# Antibody recognition of the monooxygenase YcnE

The starting design is an antibody Fv whose heavy chain (HC) and light chain (LC) meet adjoining patches of the monooxygenase YcnE from Bacillaceae. The LC lies across two target loops, while the HC touches one of them and the helix that follows it. All structures and binding effects described here come from computation, not experiment.

Target: MLVLHAFFKVDPNQREEYLGHARQVMEGSKAEEGCNSYHLYEDTLVPNAFVMVEEWKDAAALEYHFGTAHYKAFKEATVGMVVEPPQLVKYEVARKI

Starting design: VH: EVQLQESGPSLVKPSQTLSLTCSVTGDSKKSFQLSWIRKFPGNKLEYMGYISLSGKTYYHPSLKSRISITRDTSKNQHYLQLSSVTTEDTATYYCANDSRGYWGEGTLVTVSA VL: DIVLTQSPATLSVTPGDSVSLSCRASQSVEKYLHWYQQKSHESPRLLIKYATQLESGIPSRFSGSGSGTDFTLSINSVETEDFGMYFCQQRASKLLTFGGGTKLEIK

A model of the two together, with the target as the first chain:
């Protein structure tokens, strides 16, 4: 089981468009068989600092996700909205208690 | 690929309302964020405002009492209205997609008696 | 308003020269700065996003650097198609502003 955190620093003037695209990728990703959960959160102290918190069945499920049309569409649509490339942090879960 | 084209009158009298249309083609999605920018004589650029994907608007504070940005998603058209114009509003007006860096060709509007 | 000051106002060069264009902000804009090119009778073309990110389809002779208040657009070996106006734009606030421009012209 893998947990992925993807961090985004979004241009203040692109917030609404970014959230629209984020909604679309969340809908597509939640429909994938290998997706356990997929949610977007915002830092309450730092406006427009977002994290996508994702849980994937295994590495094969995550690899499949990166090849989907909804992931590629999100990445393409949001490249002009972030101040730096999104930071991805991946965790291999030893145990869920 | 998205294509943007401005249209409207090239001459407007002082105190009238300037009205422009931006036609959007080449996008299979019927809605996207659109900005209006103008370039004054002397190459000064001014960001006027935008309408978001959800239809929310933001206007430059100096224009807030005179500007309206609207859209018709069924026609893929966006509209700029600027009321009570003066000769200082003479400029080339552009519509643009900020996230993609696409700009229309621009249209020169002269405000003259 | 965040004021962007571009220098020089005009830069006269011969093709093959390497040049740098300056943009200074009146307060920090972090990396929220874009560079545009506008040739005569054309619409602006986005060159550099967020200070350093080269836009797709822009030649690699263009590069951007800086953060905070001081930004530079560099052109390595200027070509004849590069002559025109160059503008910086800040996006750190909802009140977006542009610099006054630098005209790049043939000697």
């Amino acid at each position: 089981m893998l947990v992925l955190h993807a961090f985004f620093k979004v241009d203040p003037n692109q917030r609404e468009e970014y959230l629209g695209h984020a909604r679309q990728v969340m809908e597509g990703s939640k429909a994938e068989e290998g997706c356990n959960s997929y949610h977007l959160y915002e830092d309450t102290l730092v406006p427009n600092a977002f994290v996508m918190v994702e849980e994937w069945k295994d590495a094969a499920a995550l690899e499949y996700h990166f090849g989907t049309a909804h992931y590629k569409a999100f990445k393409e649509a949001t490249v002009g909205m972030v101040v730096e490339p999104p930071q991805l942090v991946k965790y291999e879960v030893a145990r869920k208690i | 690929e998205v294509q943007l084209q401005e249209s409207g009158p090239s001459l407007v009298k002082p105190s009238q309302t300037l009205s422009l249309t931006c036609s959007v083609t080449g996008d299979s999605k019927k809605s996207f964020q659109l900005s209006w920018i103008r370039k004054f004589p002397g190459n000064k650029l001014e960001y006027m405002g935008y309408i978001s994907l959800s239809g929310k608007t933001y206007y430059h504070p100096s224009l807030k009492s005179r500007i309206s940005i609207t859209r018709d998603t069924s026609k893929n058209q966006h509209y700029l209205q600027l009321s009570s114009v003066t000769t200082e509003d003479t400029a080339t007006y552009y519509c643009a997609n900020d996230s993609r860096g696409y700009w229309g060709e621009g249209t020169l509007v002269t405000v003259s008696a | 308003d965040i004021v962007l000051t571009q220098s020089p106002a005009t830069l006269s060069v011969t093709p093959g020269d390497s040049v740098s264009l300056s943009c200074r902000a009146s307060q920090s804009v972090e990396k929220y700065l874009h560079w545009y090119q506008q040739k005569s009778h054309e619409s602006p073309r986005l060159l550099i996003k967020y200070a350093t990110q080269l836009e797709s389809g822009i030649p690699s002779r263009f590069s951007g650097s800086g953060s905070g208040t001081d930004f530079t657009l560099s052109i390595n070996s200027v070509e004849t198609e590069d002559f025109g106006m160059y503008f910086c734009q800040q996006r750190a606030s909802k009140l977006l502003t542009f610099g006054g421009g630098t005209k790049l012209e043939i000697k």

Numbering runs sequentially along each chain, and residues without an HC or LC label belong to the target. LC Tyr32, LC Tyr50 and LC Arg91 converge on Asp11, and both tyrosines also reach Val83. Both chains contact Asn13, and CDR-H2 rests against Glu16 and Glu17 in the helix. Each round mutates the best design so far, called the reference, and is compared with it.

## The light chain around Asp11

Round 1 introduces LC R91N. The original CDR-L3 arginine packs against Asp11 and forms a salt bridge with it, while its backbone hydrogen-bonds to Asn13. The predicted effect is weaker binding. No reliable binding arrangement emerges, plausibly because asparagine has neither the reach nor the charge to pair with Asp11.

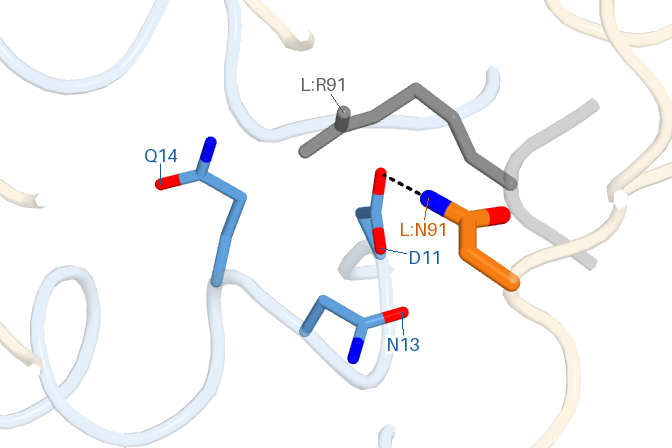
LC R91N near Asp11, Asn13 and Gln14, with the old side chain gray, the new one orange and target residues blue. The close-ups each come from a single predicted structure, whose polar contacts are dashed; the text goes by what most predictions agree on, which may be fewer bonds.

Round 2 tests LC Y32N in CDR-L1, where the tyrosine lies against Lys9, Asp11, Pro12 and Val83. This mutation is expected to weaken the complex. The variant cannot be placed with confidence, and a small amide is probably a poor substitute for a ring that spans both loops.

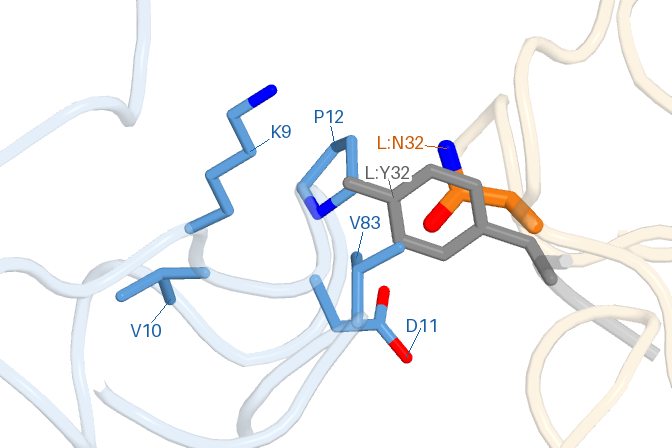
LC Y32N beside Lys9, Val10, Asp11, Pro12 and Val83.

Round 3 combines LC Y50R + LC R91L. Besides the arginine's salt bridge, this concerns a CDR-L2 tyrosine that hydrogen-bonds to Asp11 and the Gly80 backbone and packs on Asp11, Val82 and Val83. The complex is likely looser than with the reference. Its geometry is uncertain, and although the new arginine evidently fails to compensate, the two effects cannot be separated.

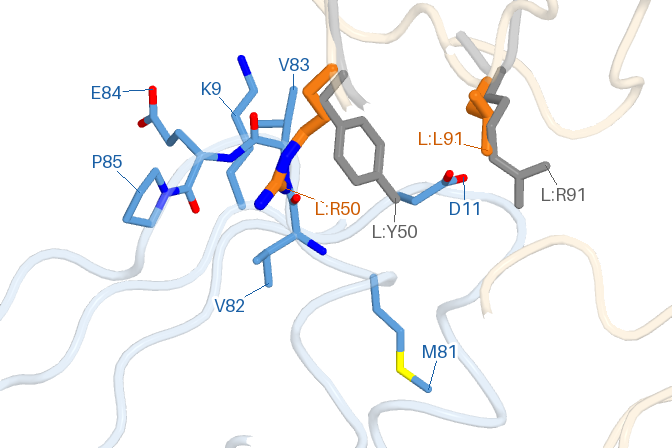
LC Y50R + LC R91L laid onto the reference pose, with Lys9, Asp11 and Met81 through Pro85.

## The rim of the interface and the Asn13 and Val83 loops

Round 4 makes HC K29Q, at a CDR-H1 lysine with no persistent target contact. Predicted binding stays about the same. The glutamine only grazes His21, which suggests a peripheral position, and the mutation is not kept.

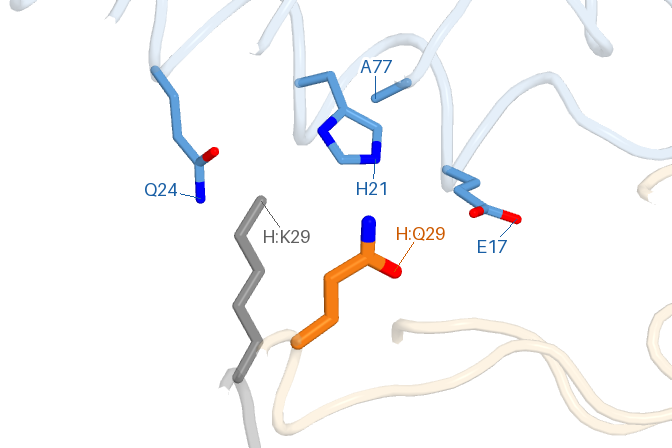
HC K29Q with Glu17, His21, Gln24 and Ala77.

Round 5 pairs HC Y50L + LC L96Y. The CDR-H2 tyrosine brushes Asn13, and the CDR-L3 leucine packs against it. The pair is expected to weaken the complex. No dependable model results, and either mutation could disturb the fit around Asn13.

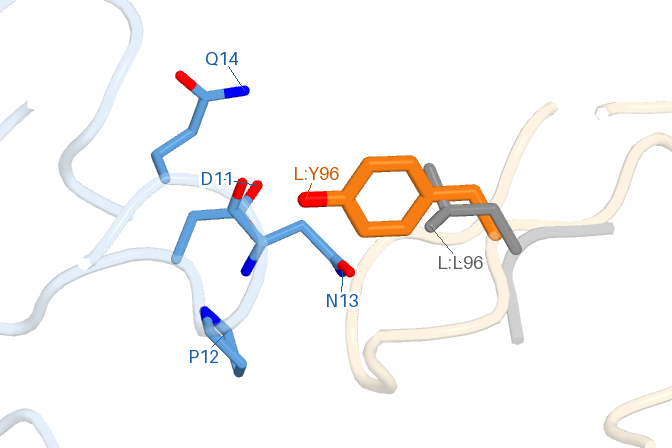
LC L96Y laid onto the reference pose, near Asp11, Pro12, Asn13 and Gln14.

Round 6 tests LC K31Y, replacing a CDR-L1 lysine in marginal contact with Val83. The complex is likely looser than with the reference. The variant's position is unresolved, and so slight an original contact does not explain the loss.

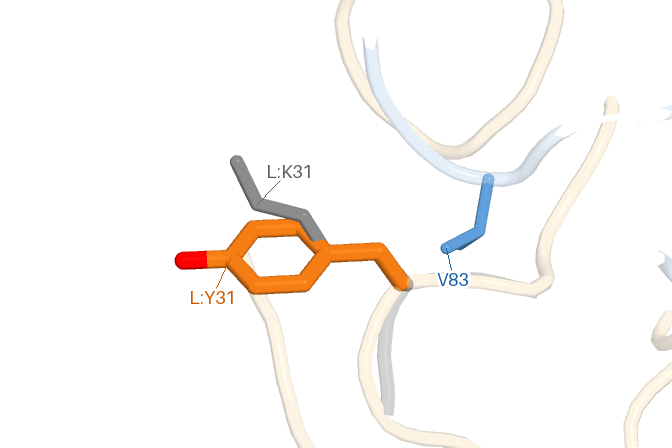
LC K31Y laid onto the reference pose, beside Val83.

Round 7 applies LC Y50M to the tyrosine linking Asp11 with Gly80, Val82 and Val83. The mutation is predicted to weaken binding. No convincing pose is found. Methionine is hydrophobic but lacks the flat ring and hydroxyl, so nonpolar bulk alone appears insufficient here.

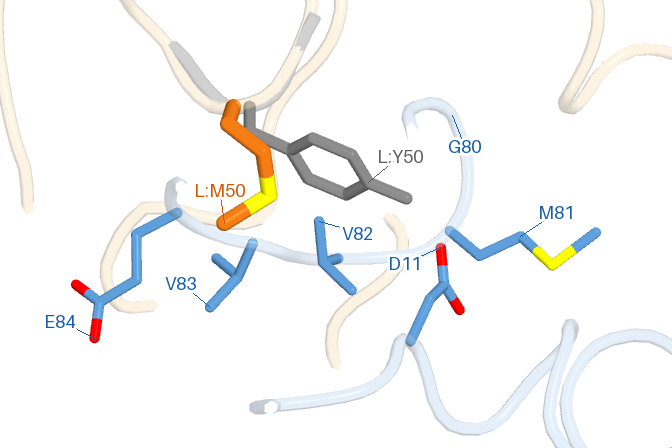
LC Y50M laid onto the reference pose, with Asp11 and Gly80 through Glu84.

Round 8 combines HC Q33Y + LC Y50W, changing the same tyrosine and a CDR-H1 glutamine that hydrogen-bonds to the Asn13 backbone. A weaker complex is expected. The new contacts cannot be assigned reliably. Both replacements are bulkier and alter hydrogen bonding, so either could be responsible.

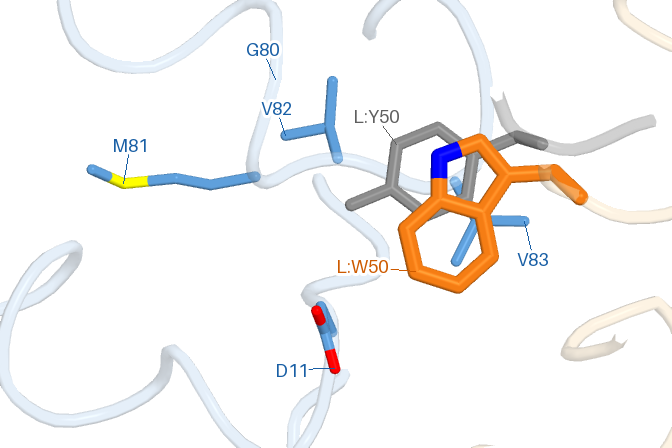
LC Y50W near Asp11, Gly80, Met81, Val82 and Val83.

Round 9 tries HC Q33Y + HC R100M, at the glutamine bonded to Asn13 and a CDR-H3 arginine that skims Glu76 and Ala77. The complex is likely looser than with the reference, and its arrangement is unclear. HC Q33Y is common to this pair and the previous one, which makes it suspect without isolating its effect.

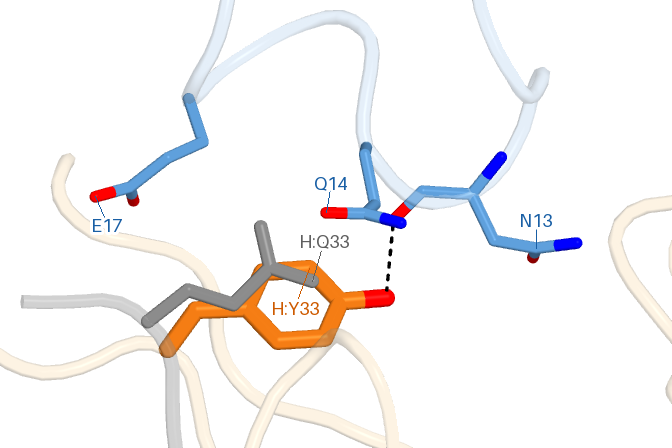
HC Q33Y beside Asn13, Gln14 and Glu17.

Round 10 tests LC L96Y alone, replacing the leucine packed on Asn13. Its predicted effect is to weaken binding. Again no firm pose emerges, perhaps because the ring crowds Asn13. This mutation could therefore account for round 5 by itself.

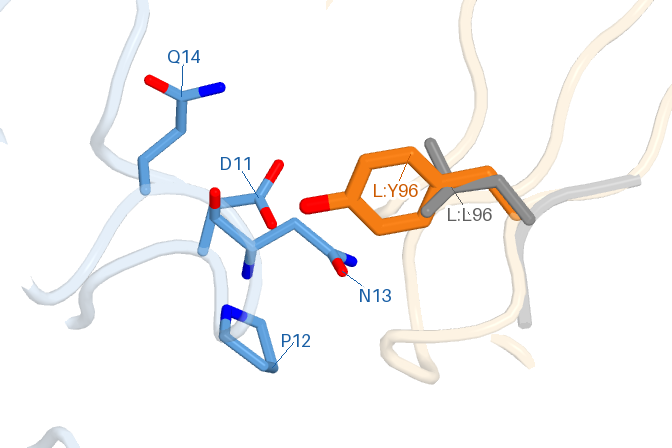
LC L96Y alone, laid onto the reference pose, with Asp11, Pro12, Asn13 and Gln14.

Round 11 joins HC S52P + LC Y32H. The CDR-H2 serine rests on Glu16, and the tyrosine covers Lys9, Asp11, Pro12 and Val83. These mutations are expected to weaken the complex. The model leaves their contacts undetermined; proline may distort the loop, histidine may cover too little surface, or both.

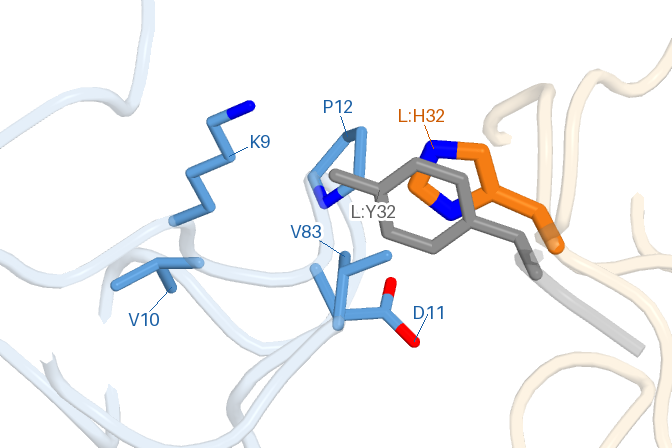
LC Y32H with Lys9, Val10, Asp11, Pro12 and Val83.

Round 12 makes LC R91W, at the arginine paired with Asp11. The complex is likely looser than with the reference, and no trustworthy placement is obtained. Since a small polar residue and a large aromatic one both fare worse, the arginine's charge is probably what suits this position.

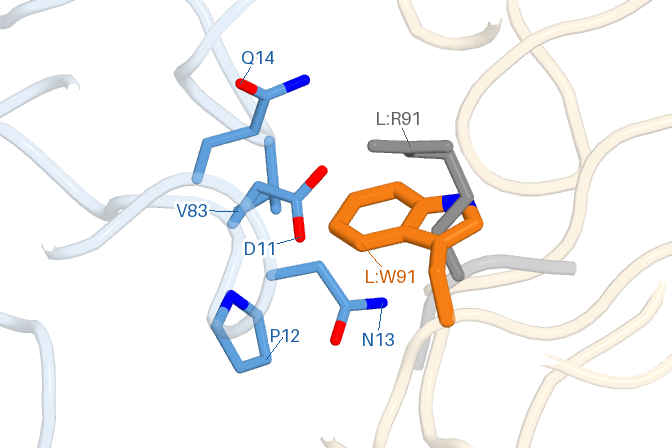
LC R91W near Asp11, Pro12, Asn13, Gln14 and Val83.

Round 13 introduces LC E30Y in CDR-L1, where the glutamate forms a salt bridge with Lys9. Binding is predicted to weaken. With no well-defined pose, the lost charge and the added bulk both remain possible causes.

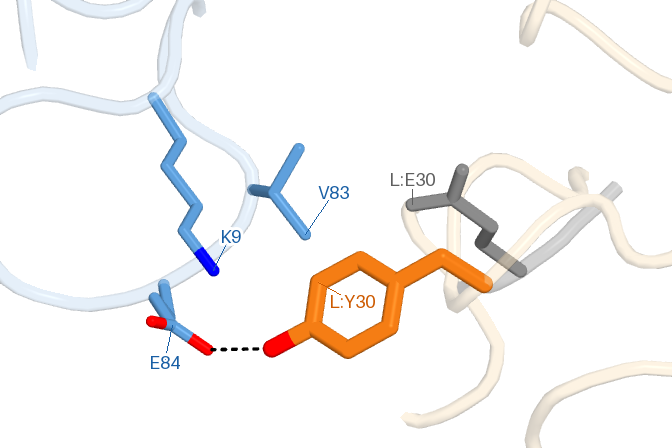
LC E30Y with Lys9, Val83 and Glu84.

Round 14 tests LC Q53M, at a CDR-L2 glutamine hydrogen-bonded to the Val83 backbone. The mutation is expected to weaken the complex. The variant has no settled orientation, plausibly because methionine, though similar in length, cannot reproduce the amide's hydrogen bond. The starting design remains the reference.

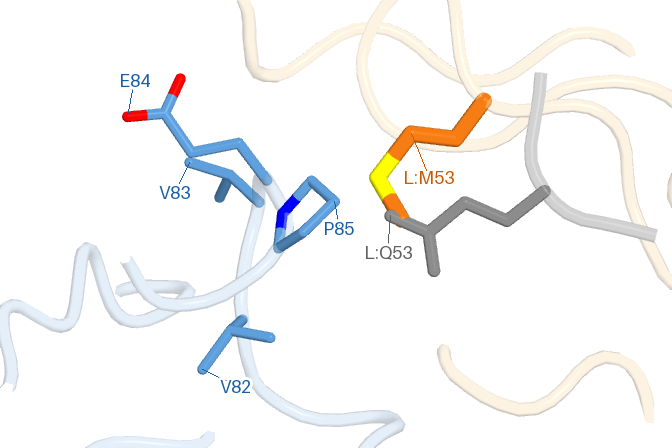
LC Q53M beside Val82, Val83, Glu84 and Pro85.

## The heavy chain and the Glu17 helix

Round 15 combines HC S52N + HC L53S in CDR-H2, where the serine packs on Glu16 and the leucine on Glu17. The complex is likely tighter than with the reference, and both mutations are carried forward. HC Ser53 hydrogen-bonds to Glu17 through its side chain and backbone, HC Asn52 lightly touches both glutamates, and HC Gln33 now packs on Glu17. Polar partners probably suit this acidic surface better than leucine does, although neither mutation is tested alone.

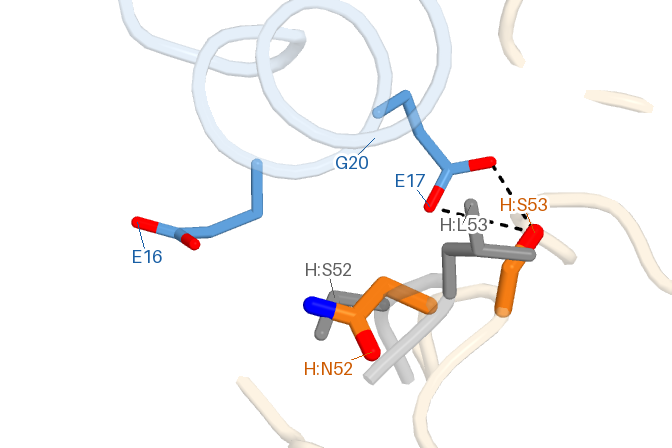
HC S52N + HC L53S against Glu16, Glu17 and Gly20.

Round 16 adds HC S54F, at a CDR-H2 serine without lasting target contact. The mutation is predicted to strengthen binding and enters the reference. The ring lies on Glu17, Gly20, His21 and Gln24. Because glycine has no side chain, Gly20 probably leaves a shallow hollow that phenylalanine can fill. Elsewhere, HC Lys30 gains a salt bridge with Glu76, HC Gln33 a hydrogen bond to Asn13, and the HC Asp98 backbone one to Gln14, while the LC Ser93 backbone loses its bond to Asn13.

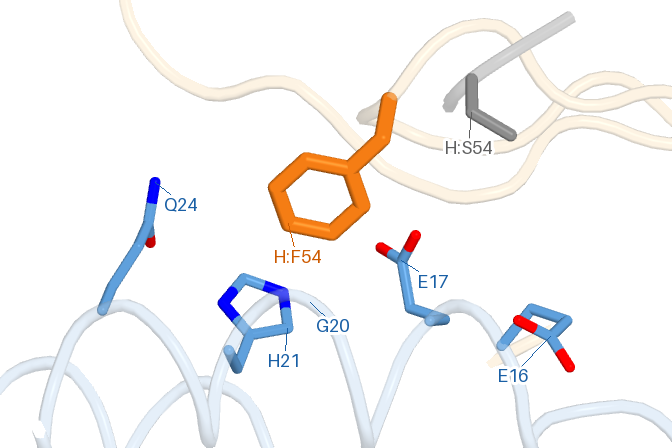
HC S54F with Glu16, Glu17, Gly20, His21 and Gln24.

Round 17 makes HC Q33R. By now the glutamine hydrogen-bonds to the side chain and backbone of Asn13, packs on Glu17 and bonds to it through its own backbone. The mutation is expected to strengthen the complex and is retained. Arginine keeps the Asn13 bonds, packs on Gln14 and forms a salt bridge with Glu17, so it probably helps by adding a complementary charge while still donating hydrogen bonds.

Further hydrogen bonds join HC Ser53 to His21 and HC Arg100 to the Ala77 backbone, and the LC Ser93 bond returns. The HC Asp98 bond, the packing of LC Tyr32 on Asp11 and the LC Glu30 salt bridge are lost, so that bridge seems dispensable in this setting.

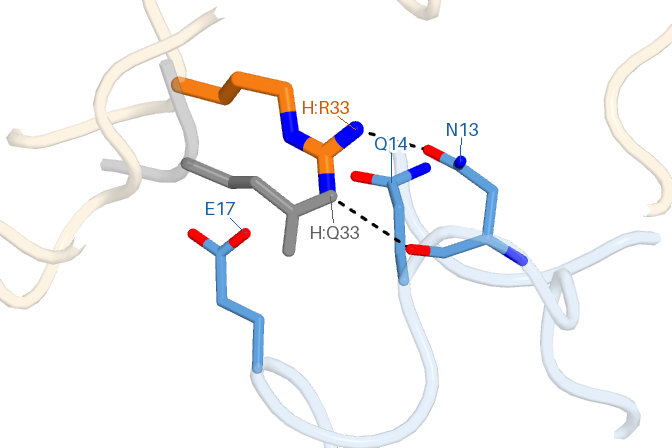
HC Q33R with Asn13, Gln14 and Glu17.

## What YcnE asks of a binder

The best design carries HC Q33R + HC S52N + HC L53S + HC S54F and an unchanged LC. Its predicted binding is far better than that of the starting design, although the modelled interface is only moderately confident.

Final design: VH: EVQLQESGPSLVKPSQTLSLTCSVTGDSKKSFRLSWIRKFPGNKLEYMGYINSFGKTYYHPSLKSRISITRDTSKNQHYLQLSSVTTEDTATYYCANDSRGYWGEGTLVTVSA VL: DIVLTQSPATLSVTPGDSVSLSCRASQSVEKYLHWYQQKSHESPRLLIKYATQLESGIPSRFSGSGSGTDFTLSINSVETEDFGMYFCQQRASKLLTFGGGTKLEIK

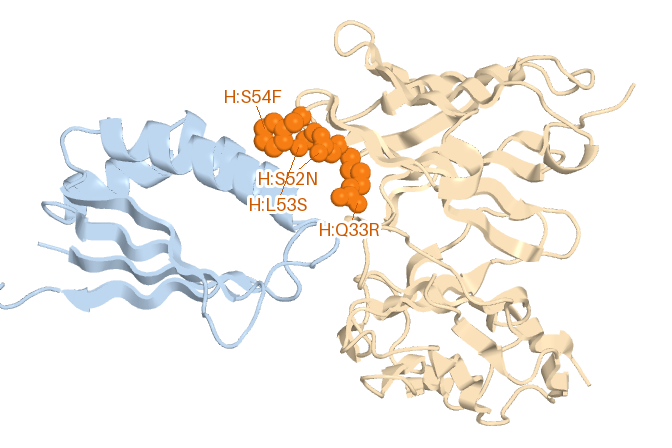
The whole final complex, with the target pale blue, the binder pale orange and side chains that differ from the start as orange spheres.

On the helix, the predictions favor polar and positive partners for Glu17, supplied by HC Arg33 and HC Ser53, the latter accompanied by HC Asn52. They also favor an aromatic ring over Gly20, as with HC Phe54. HC Arg100 extends the modelled interface to Glu76 and Ala77.

At the loops, they favor a positive charge for Asp11 from LC Arg91, tyrosines at LC 32 and LC 50 against Val83, and the LC Gln53 amide for that residue's backbone. Asn13 is held by HC Arg33, the backbones of LC Ser93 and LC Lys94, and the compact LC Leu96.

The predictions argue against neutral replacements for LC Arg91, nonaromatic replacements for the two tyrosines, methionine at LC 53, and tyrosine at LC 30, 31 or 96. Overall, they favor preserving the LC contacts while matching the HC to the charge and shape of the Glu17 helix.